# A nanobody against OsmC, mutation by mutation

Our target was OsmC, a bacterial osmotically inducible protein. The site was a patch of beta strands and adjoining loops that included the C-terminal tail.

Target sequence: MTSKVTYKGSLRTECEHLKSGNTFITDAPTDNNGKGEAFSPTDTVATALASCMLTVIGIKANQSGFMIDGAYAEVIKTMASNPRRISKLEVNLTFPKSYDDKTKKIIEHTAETCPVHYSLHPDIEKIVKFFYLDE

Starting nanobody: QVQLQESGGGLVQPGGSLRLSCAASGSISSFTRVGWYRQDPGKGRELVALIHSGGKRGYAGSVKGRFTISRDNAKNTVYLEMSSLKPEDTAVYYCNAFLSRPGLPSEEFWGQGTQVTVSS

The two are predicted to dock like this:
Amino acid sequence: MTSKVTYKGSLRTECEHLKSGNTFITDAPTDNNGKGEAFSPTDTVATALASCMLTVIGIKANQSGFMIDGAYAEVIKTMASNPRRISKLEVNLTFPKSYDDKTKKIIEHTAETCPVHYSLHPDIEKIVKFFYLDE
Amino acid sequence: QVQLQESGGGLVQPGGSLRLSCAASGSISSFTRVGWYRQDPGKGRELVALIHSGGKRGYAGSVKGRFTISRDNAKNTVYLEMSSLKPEDTAVYYCNAFLSRPGLPSEEFWGQGTQVTVSS
Repeated sequence: MTSKVTYKGSLRTECEHLKSGNTFITDAPTDNNGKGEAFSPTDTVATALASCMLTVIGIKANQSGFMIDGAYAEVIKTMASNPRRISKLEVNLTFPKSYDDKTKKIIEHTAETCPVHYSLHPDIEKIVKFFYLDE
Repeated sequence: QVQLQESGGGLVQPGGSLRLSCAASGSISSFTRVGWYRQDPGKGRELVALIHSGGKRGYAGSVKGRFTISRDNAKNTVYLEMSSLKPEDTAVYYCNAFLSRPGLPSEEFWGQGTQVTVSS
């Protein structure tokens, strides 16, 4: 069993990762009857894409001998209606240094082939952009 | 509380140059990062350049080599110097600032935008 999700009332849930005991809370967004005080369920889907990208790039970095510590992602989720759904996920990845071209190609290919990317509904537009800090 | 105000937009021919300014009502050096976004009508905002508090800069591939972001802490202003402008650069340009502090919610600030039009 991967997780236990409990409805805690007031459109909030508690999500427990059973093997580790780690938890997080969801809340409905303000545009869907919630208070927006935590990730919404669709926010967790959007964030998981970015987390997956950084995780698989980290694995590749370890294998290839470069470091990405300090890399982060900024995620933009766009919703559509009829039905209410995610229509677009934009992920802006910022890396702590300007690597050589070979390393950039590794990073960029790896990000775009992560398991969450493959698992999301194909109609979701996924836009990934890469920023490498100089100096 | 923090206010961001863009200026310097306008009409320019292809190949031309413009300098955008983003003036802050508070200390610009306190932000974790300051960035420039642009938006076509009916589309989302695209991040094109950013500068971190330590002075490191990043650029979108579509503008690298043509745009330069810089910061003047004494004037609390971030600049975007745009050269070799193309019709595709036509957009409303927004200044964005991000402040992250340990133990507190991150704060994001947006300016009102300035129009850049590149017309042949």

The structures and binding effects here were all computed, and would need experiments to confirm them. Numbering runs sequentially along each chain, without an antibody scheme. Each step mutated the best nanobody so far, which I'll call the template.

At the start, the nanobody's Arg33, in CDR1, formed a salt bridge with target Glu74. In CDR2, His52, Lys56 and Arg57 engaged target Tyr72, Pro96, Leu133 and Asp134, while the binder's Leu47 and Leu50 rested on target Phe131.

## CDR1 and CDR2 against the strands and tail

In step one, when p.Arg33Tyr entered the template, predicted binding declined sharply. Arginine had offered a positive charge to target Glu74, which tyrosine could not supply. The variant had no reliable pose, so that explanation was only an inference.

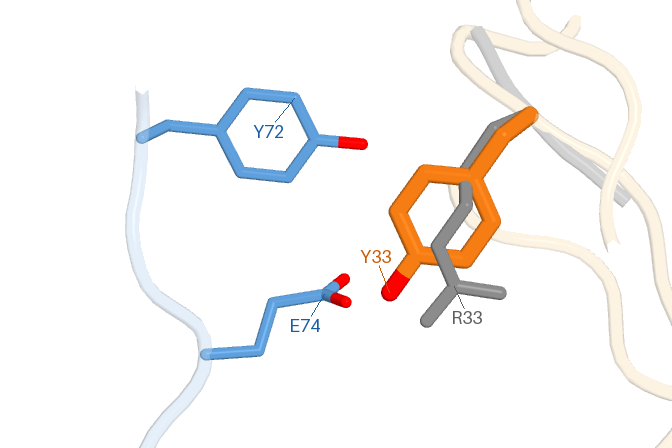
Here p.Arg33Tyr is laid onto the template's pose near target Tyr72 and Glu74, with the old side chain gray, the new orange and target residues blue. Each close-up shows one of several predicted models, with close polar atoms joined by dashes; the text counts only contacts that most of the models share.

Step two, p.His52Ile/p.Lys56Ile, was computed to be strongly unfavorable. His52 had hydrogen-bonded to target Tyr72, and Lys56 to the backbone of target Pro96. Isoleucine side chains could make neither bond, though with no trustworthy pose the two losses could not be weighed.

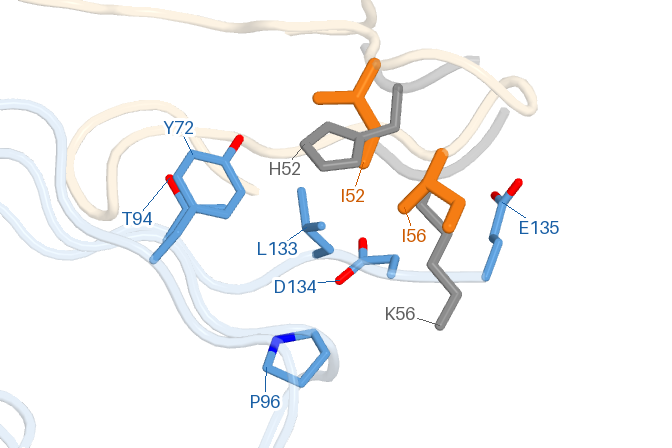
The pair p.His52Ile/p.Lys56Ile appears with target Tyr72, Pro96 and Leu133.

In step three, the prediction placed p.Arg33His far below the template. Shorter and mostly neutral, histidine was probably a poor partner for target Glu74, but its placement remained uncertain.

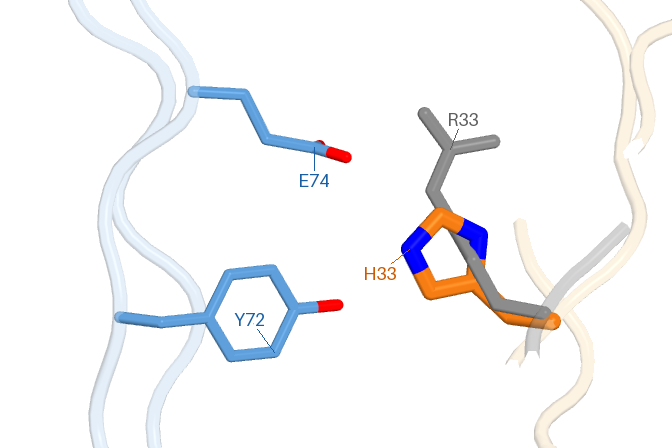
The p.Arg33His variant is overlaid on the template's pose beside target Tyr72 and Glu74.

At step four, one would have expected p.His52Phe/p.Arg57Thr to bind far more weakly than the template. Phenylalanine lacked histidine's means of hydrogen-bonding to target Tyr72, and threonine lacked the charge for Arg57's salt bridge with target Asp134. No dependable complex emerged, and either change might have been responsible.

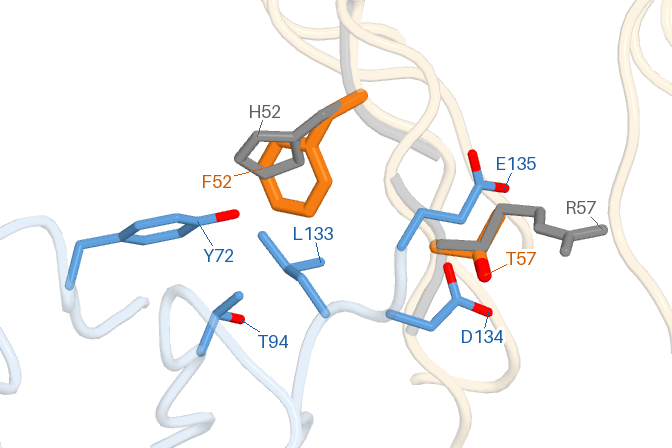
On the template's pose, p.His52Phe/p.Arg57Thr is drawn with target Tyr72, Leu133 and Asp134.

With p.Arg33Gln in place at step five, the modelled nanobody plausibly bound much worse. Glutamine kept polarity near target Glu74 but gave up the charge, and the variant found no convincing position.

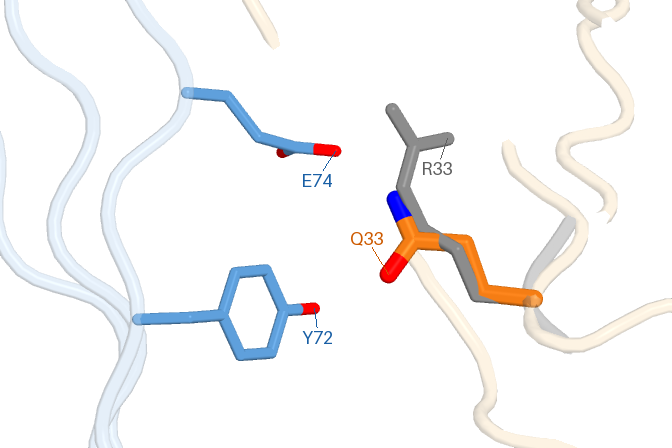
This overlay on the template's pose shows p.Arg33Gln near target Tyr72 and Glu74.

When step six introduced p.His52Phe/p.Lys56Arg, predicted binding fell steeply. Arginine could in principle still donate a hydrogen bond to target Pro96, whereas phenylalanine could offer none to target Tyr72. That made position 52 the likelier cause, although it was not isolated and the pose was unresolved.

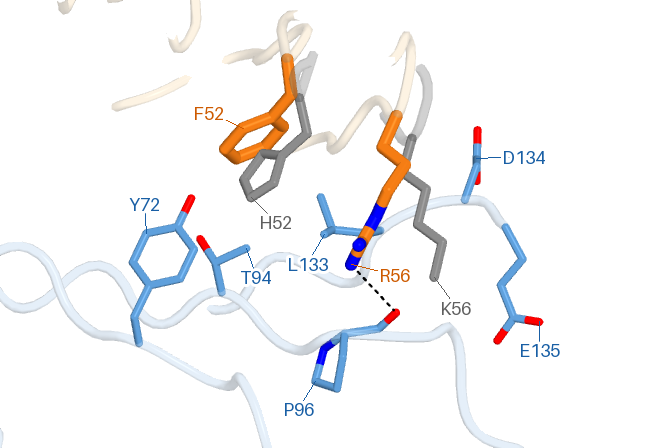
Target Tyr72, Pro96 and Asp134 accompany p.His52Phe/p.Lys56Arg.

Step seven, p.His52Trp/p.Arg57Phe, was strongly unfavorable in the prediction. Bulky aromatics replaced the polar partners of target Tyr72 and Asp134. Crowding or lost polar bonds might have explained it, but there was no reliable structure to consult. The starting design remained the template.

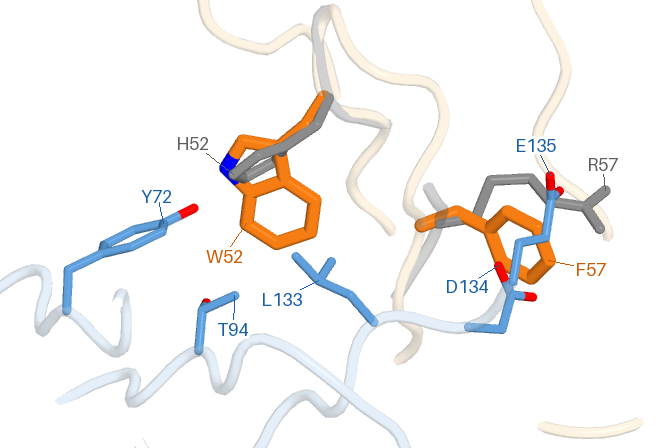
Here p.His52Trp/p.Arg57Phe is superimposed on the template's pose near target Tyr72, Leu133 and Asp134.

In step eight, the calculation placed p.Lys56Arg/p.Tyr59His above the template, and both mutations were carried forward. Arg56 kept lysine's hydrogen bond to the backbone of target Pro96 and added one to the backbone of Asp134, as suits a side chain with several donors. Position 59 only grazed target Phe130 and Phe131, before and after. The contacts therefore pointed to arginine, without proving its share.

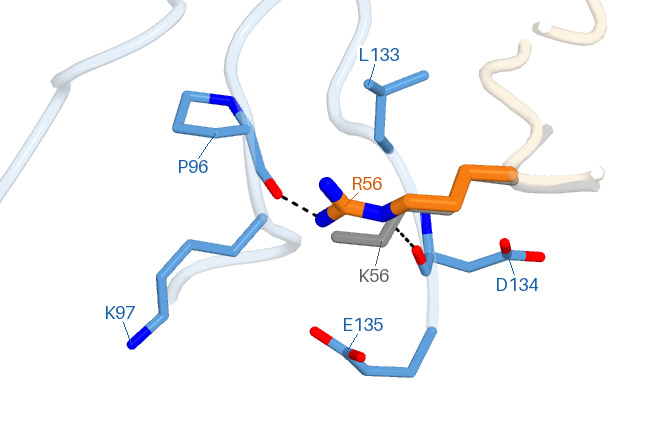
The p.Lys56Arg mutation is shown among target Pro96, Leu133 and Asp134.

At step nine, one would have expected p.Arg33Phe/p.His52Asn to bind more tightly, and it became the template. Position 33 exchanged its salt bridge for packing against target Tyr72, Thr94, Phe95, Pro96 and Leu133, a largely nonpolar surface suited to a phenyl ring. Asn52 hydrogen-bonded to the backbone of target Pro96, where histidine had bonded to Tyr72.

The whole nanobody also shifted. Its framework Tyr37 gained hydrogen bonds to target Tyr72 and Glu74, while its Glu46 lost a salt bridge to target Lys129, Leu47 left target Asn92, and Arg56 released target Pro96. So the charge at 33 was dispensable in this arrangement. Perhaps the smaller residue at 52 let a ring settle in, as tyrosine alone had not, but neither mutation was tested separately.

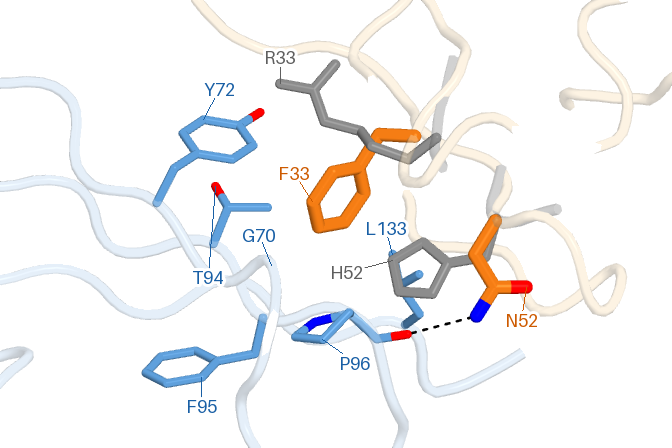
With the old binder laid onto the new pose, p.Arg33Phe/p.His52Asn appears beside target Tyr72, Phe95, Pro96 and Leu133.

## CDR2 along the target's tail

With p.Asn52His/p.Arg57Leu in place at step ten, modelled binding looked much worse, and no clear pose emerged. Histidine may not have reproduced asparagine's bond to target Pro96. Arg57 had paired backbone to backbone with target Asp134 and Glu135, which leucine could in principle also do, but its positive charge beside that acidic tail was gone.

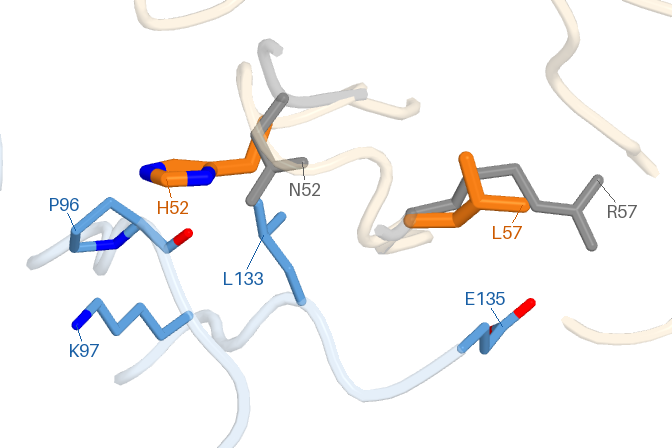
The p.Asn52His/p.Arg57Leu variant is laid onto the template's pose near target Pro96, Leu133 and Glu135.

When step eleven introduced p.Arg57Lys/p.Gly58Pro, predicted binding dropped sharply. Lysine preserved the charge, and Gly58 had only brushed target residues 131 to 133. Proline, rigid and lacking an amide hydrogen, might have distorted the neighboring backbone pairing, though the structure was too uncertain to tell.

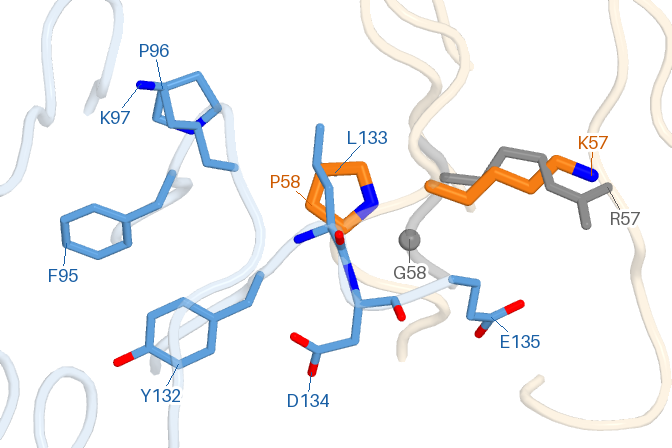
Overlaid on the template's pose, p.Arg57Lys/p.Gly58Pro is shown with target Tyr132, Leu133, Asp134 and Glu135.

## CDR3 and position 56

Step twelve, p.Leu99Asp, was computed to be favorable and joined the template. Neither leucine nor aspartate made lasting contact with OsmC. Nearby in CDR3, however, Ser100 gained packing and a hydrogen bond to the backbone of target Gly70, and Pro102 settled against target Asp69. The benefit was presumably indirect, through the shape of the loop.

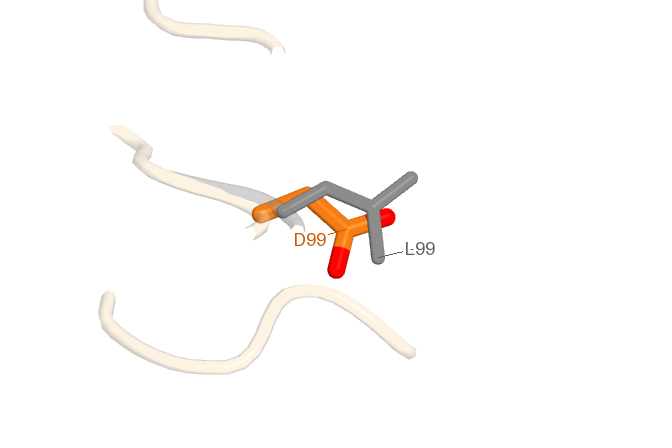
The p.Leu99Asp mutation is shown with no target residue close enough to draw.

In step thirteen, the prediction placed p.Arg56Phe far below the template. Arg56 had been hydrogen-bonding to target Ser98 and the backbones of Leu133 and Asp134. A phenyl ring could replace none of those side-chain bonds, which may explain why no credible pose appeared.

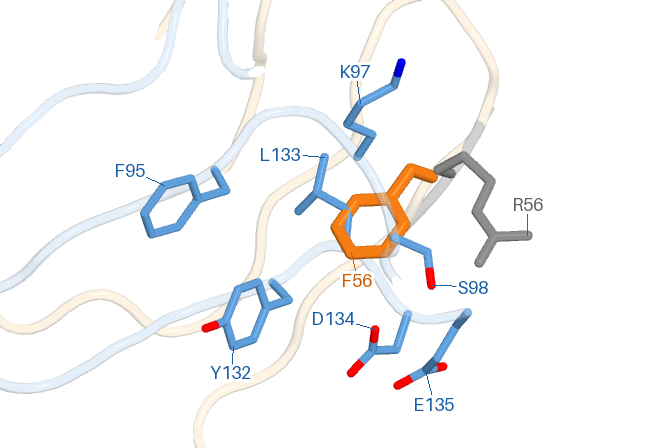
On the template's pose, p.Arg56Phe is drawn beside target Ser98, Leu133 and Asp134.

At step fourteen, one would have expected p.Arg56Lys/p.Phe98Val to bind more weakly than the template. Lysine only skimmed arginine's former partners. The binder's Phe98 had leaned on target Tyr72, whereas valine made no steady contact, and Ser100 lost its hold on target Gly70.

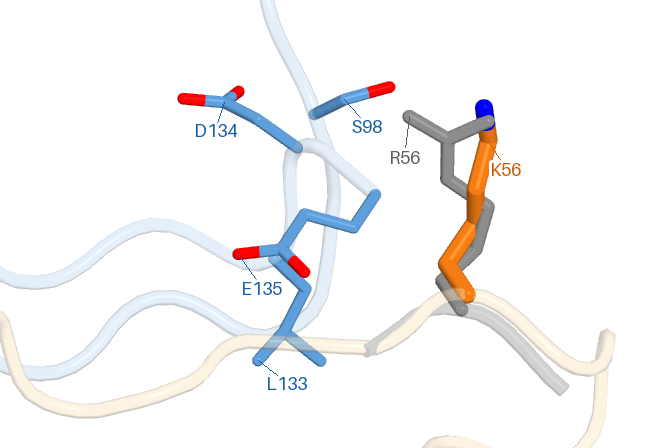
The p.Arg56Lys half of the pair appears with target Ser98, Leu133, Asp134 and Glu135.

With p.Arg56Lys alone at step fifteen, the modelled nanobody plausibly bound about the same, and the template kept arginine. Lysine lay against target Leu133 without arginine's hydrogen bonds, so a long, positive side chain seemed to matter more than those particular bonds. This also implicated p.Phe98Val in the previous decline.

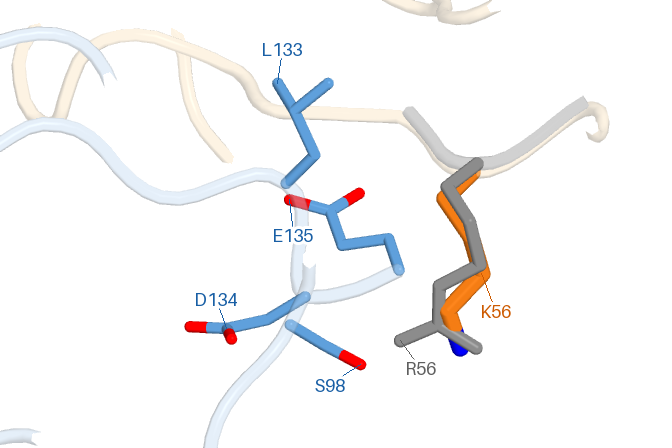
The single mutation p.Arg56Lys appears with target Ser98, Leu133, Asp134 and Glu135.

## CDR1 and the nonpolar patch

When step sixteen introduced p.Thr32Ile/p.Phe33Val, predicted binding declined steeply. Thr32 had lightly touched target Gly70 and Pro96, while Phe33 had covered the nonpolar patch. Neither replacement held a contact. The pose moved, and the bonds from Arg56 to target Ser98 and from Ser100 to target Gly70 disappeared. Valine was probably too small, although isoleucine may have contributed.

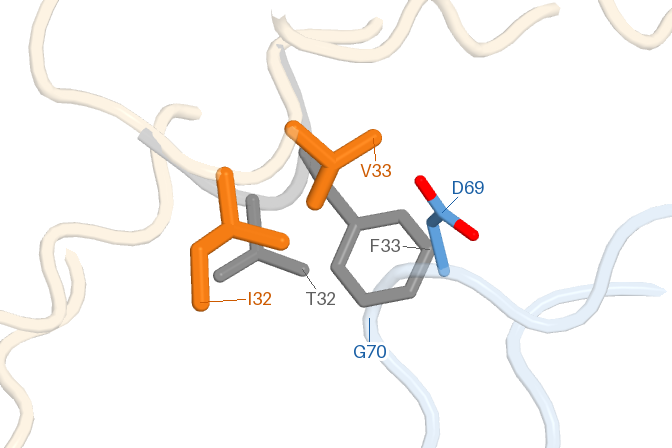
With the old binder laid onto the new pose, p.Thr32Ile/p.Phe33Val is shown near target Asp69 and Gly70.

Step seventeen, p.Phe33Gly, was computed to be strongly unfavorable. Glycine left nothing to cover the patch around target Tyr72, Pro96 and Leu133, and no reliable pose was found. This single change supported the ring's importance, though added loop flexibility could also have mattered.

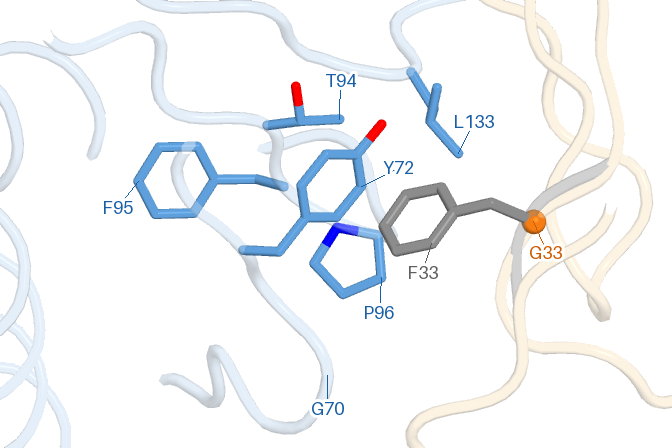
The p.Phe33Gly variant is overlaid on the template's pose near target Tyr72, Phe95, Pro96 and Leu133.

## The whole interface

The best design came from step twelve and carried p.Arg33Phe/p.His52Asn/p.Lys56Arg/p.Tyr59His/p.Leu99Asp. It was predicted to bind far better than the start, with a confidently modelled interface.

Final nanobody: QVQLQESGGGLVQPGGSLRLSCAASGSISSFTFVGWYRQDPGKGRELVALINSGGRRGHAGSVKGRFTISRDNAKNTVYLEMSSLKPEDTAVYYCNAFDSRPGLPSEEFWGQGTQVTVSS

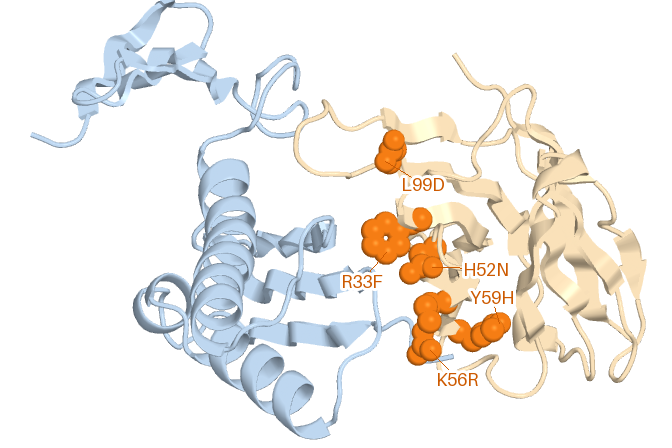
The final complex shows OsmC in pale blue and the nanobody in pale orange, with side chains that differ from the start as orange spheres.

So what did OsmC want from a binder? The predictions favored phenylalanine at 33 on the nonpolar patch, together with a small, polar asparagine at 52 bonding to the backbone of target Pro96. They favored arginine or lysine at 56, an aromatic ring at 98 against target Tyr72, and aspartate over leucine at 99. Around these, the binder's Tyr37 bonded to target Tyr72 and Glu74, Leu47 and Leu50 covered target Phe131, and His59 and the backbone of Arg57 held the acidic tail.

The predictions argued against shrinking Phe33 or Phe98, and against phenylalanine at 56. Bulky or nonpolar residues at 52, replacements for Arg57 and proline at 58 also fared poorly, although those were only ever tried in pairs.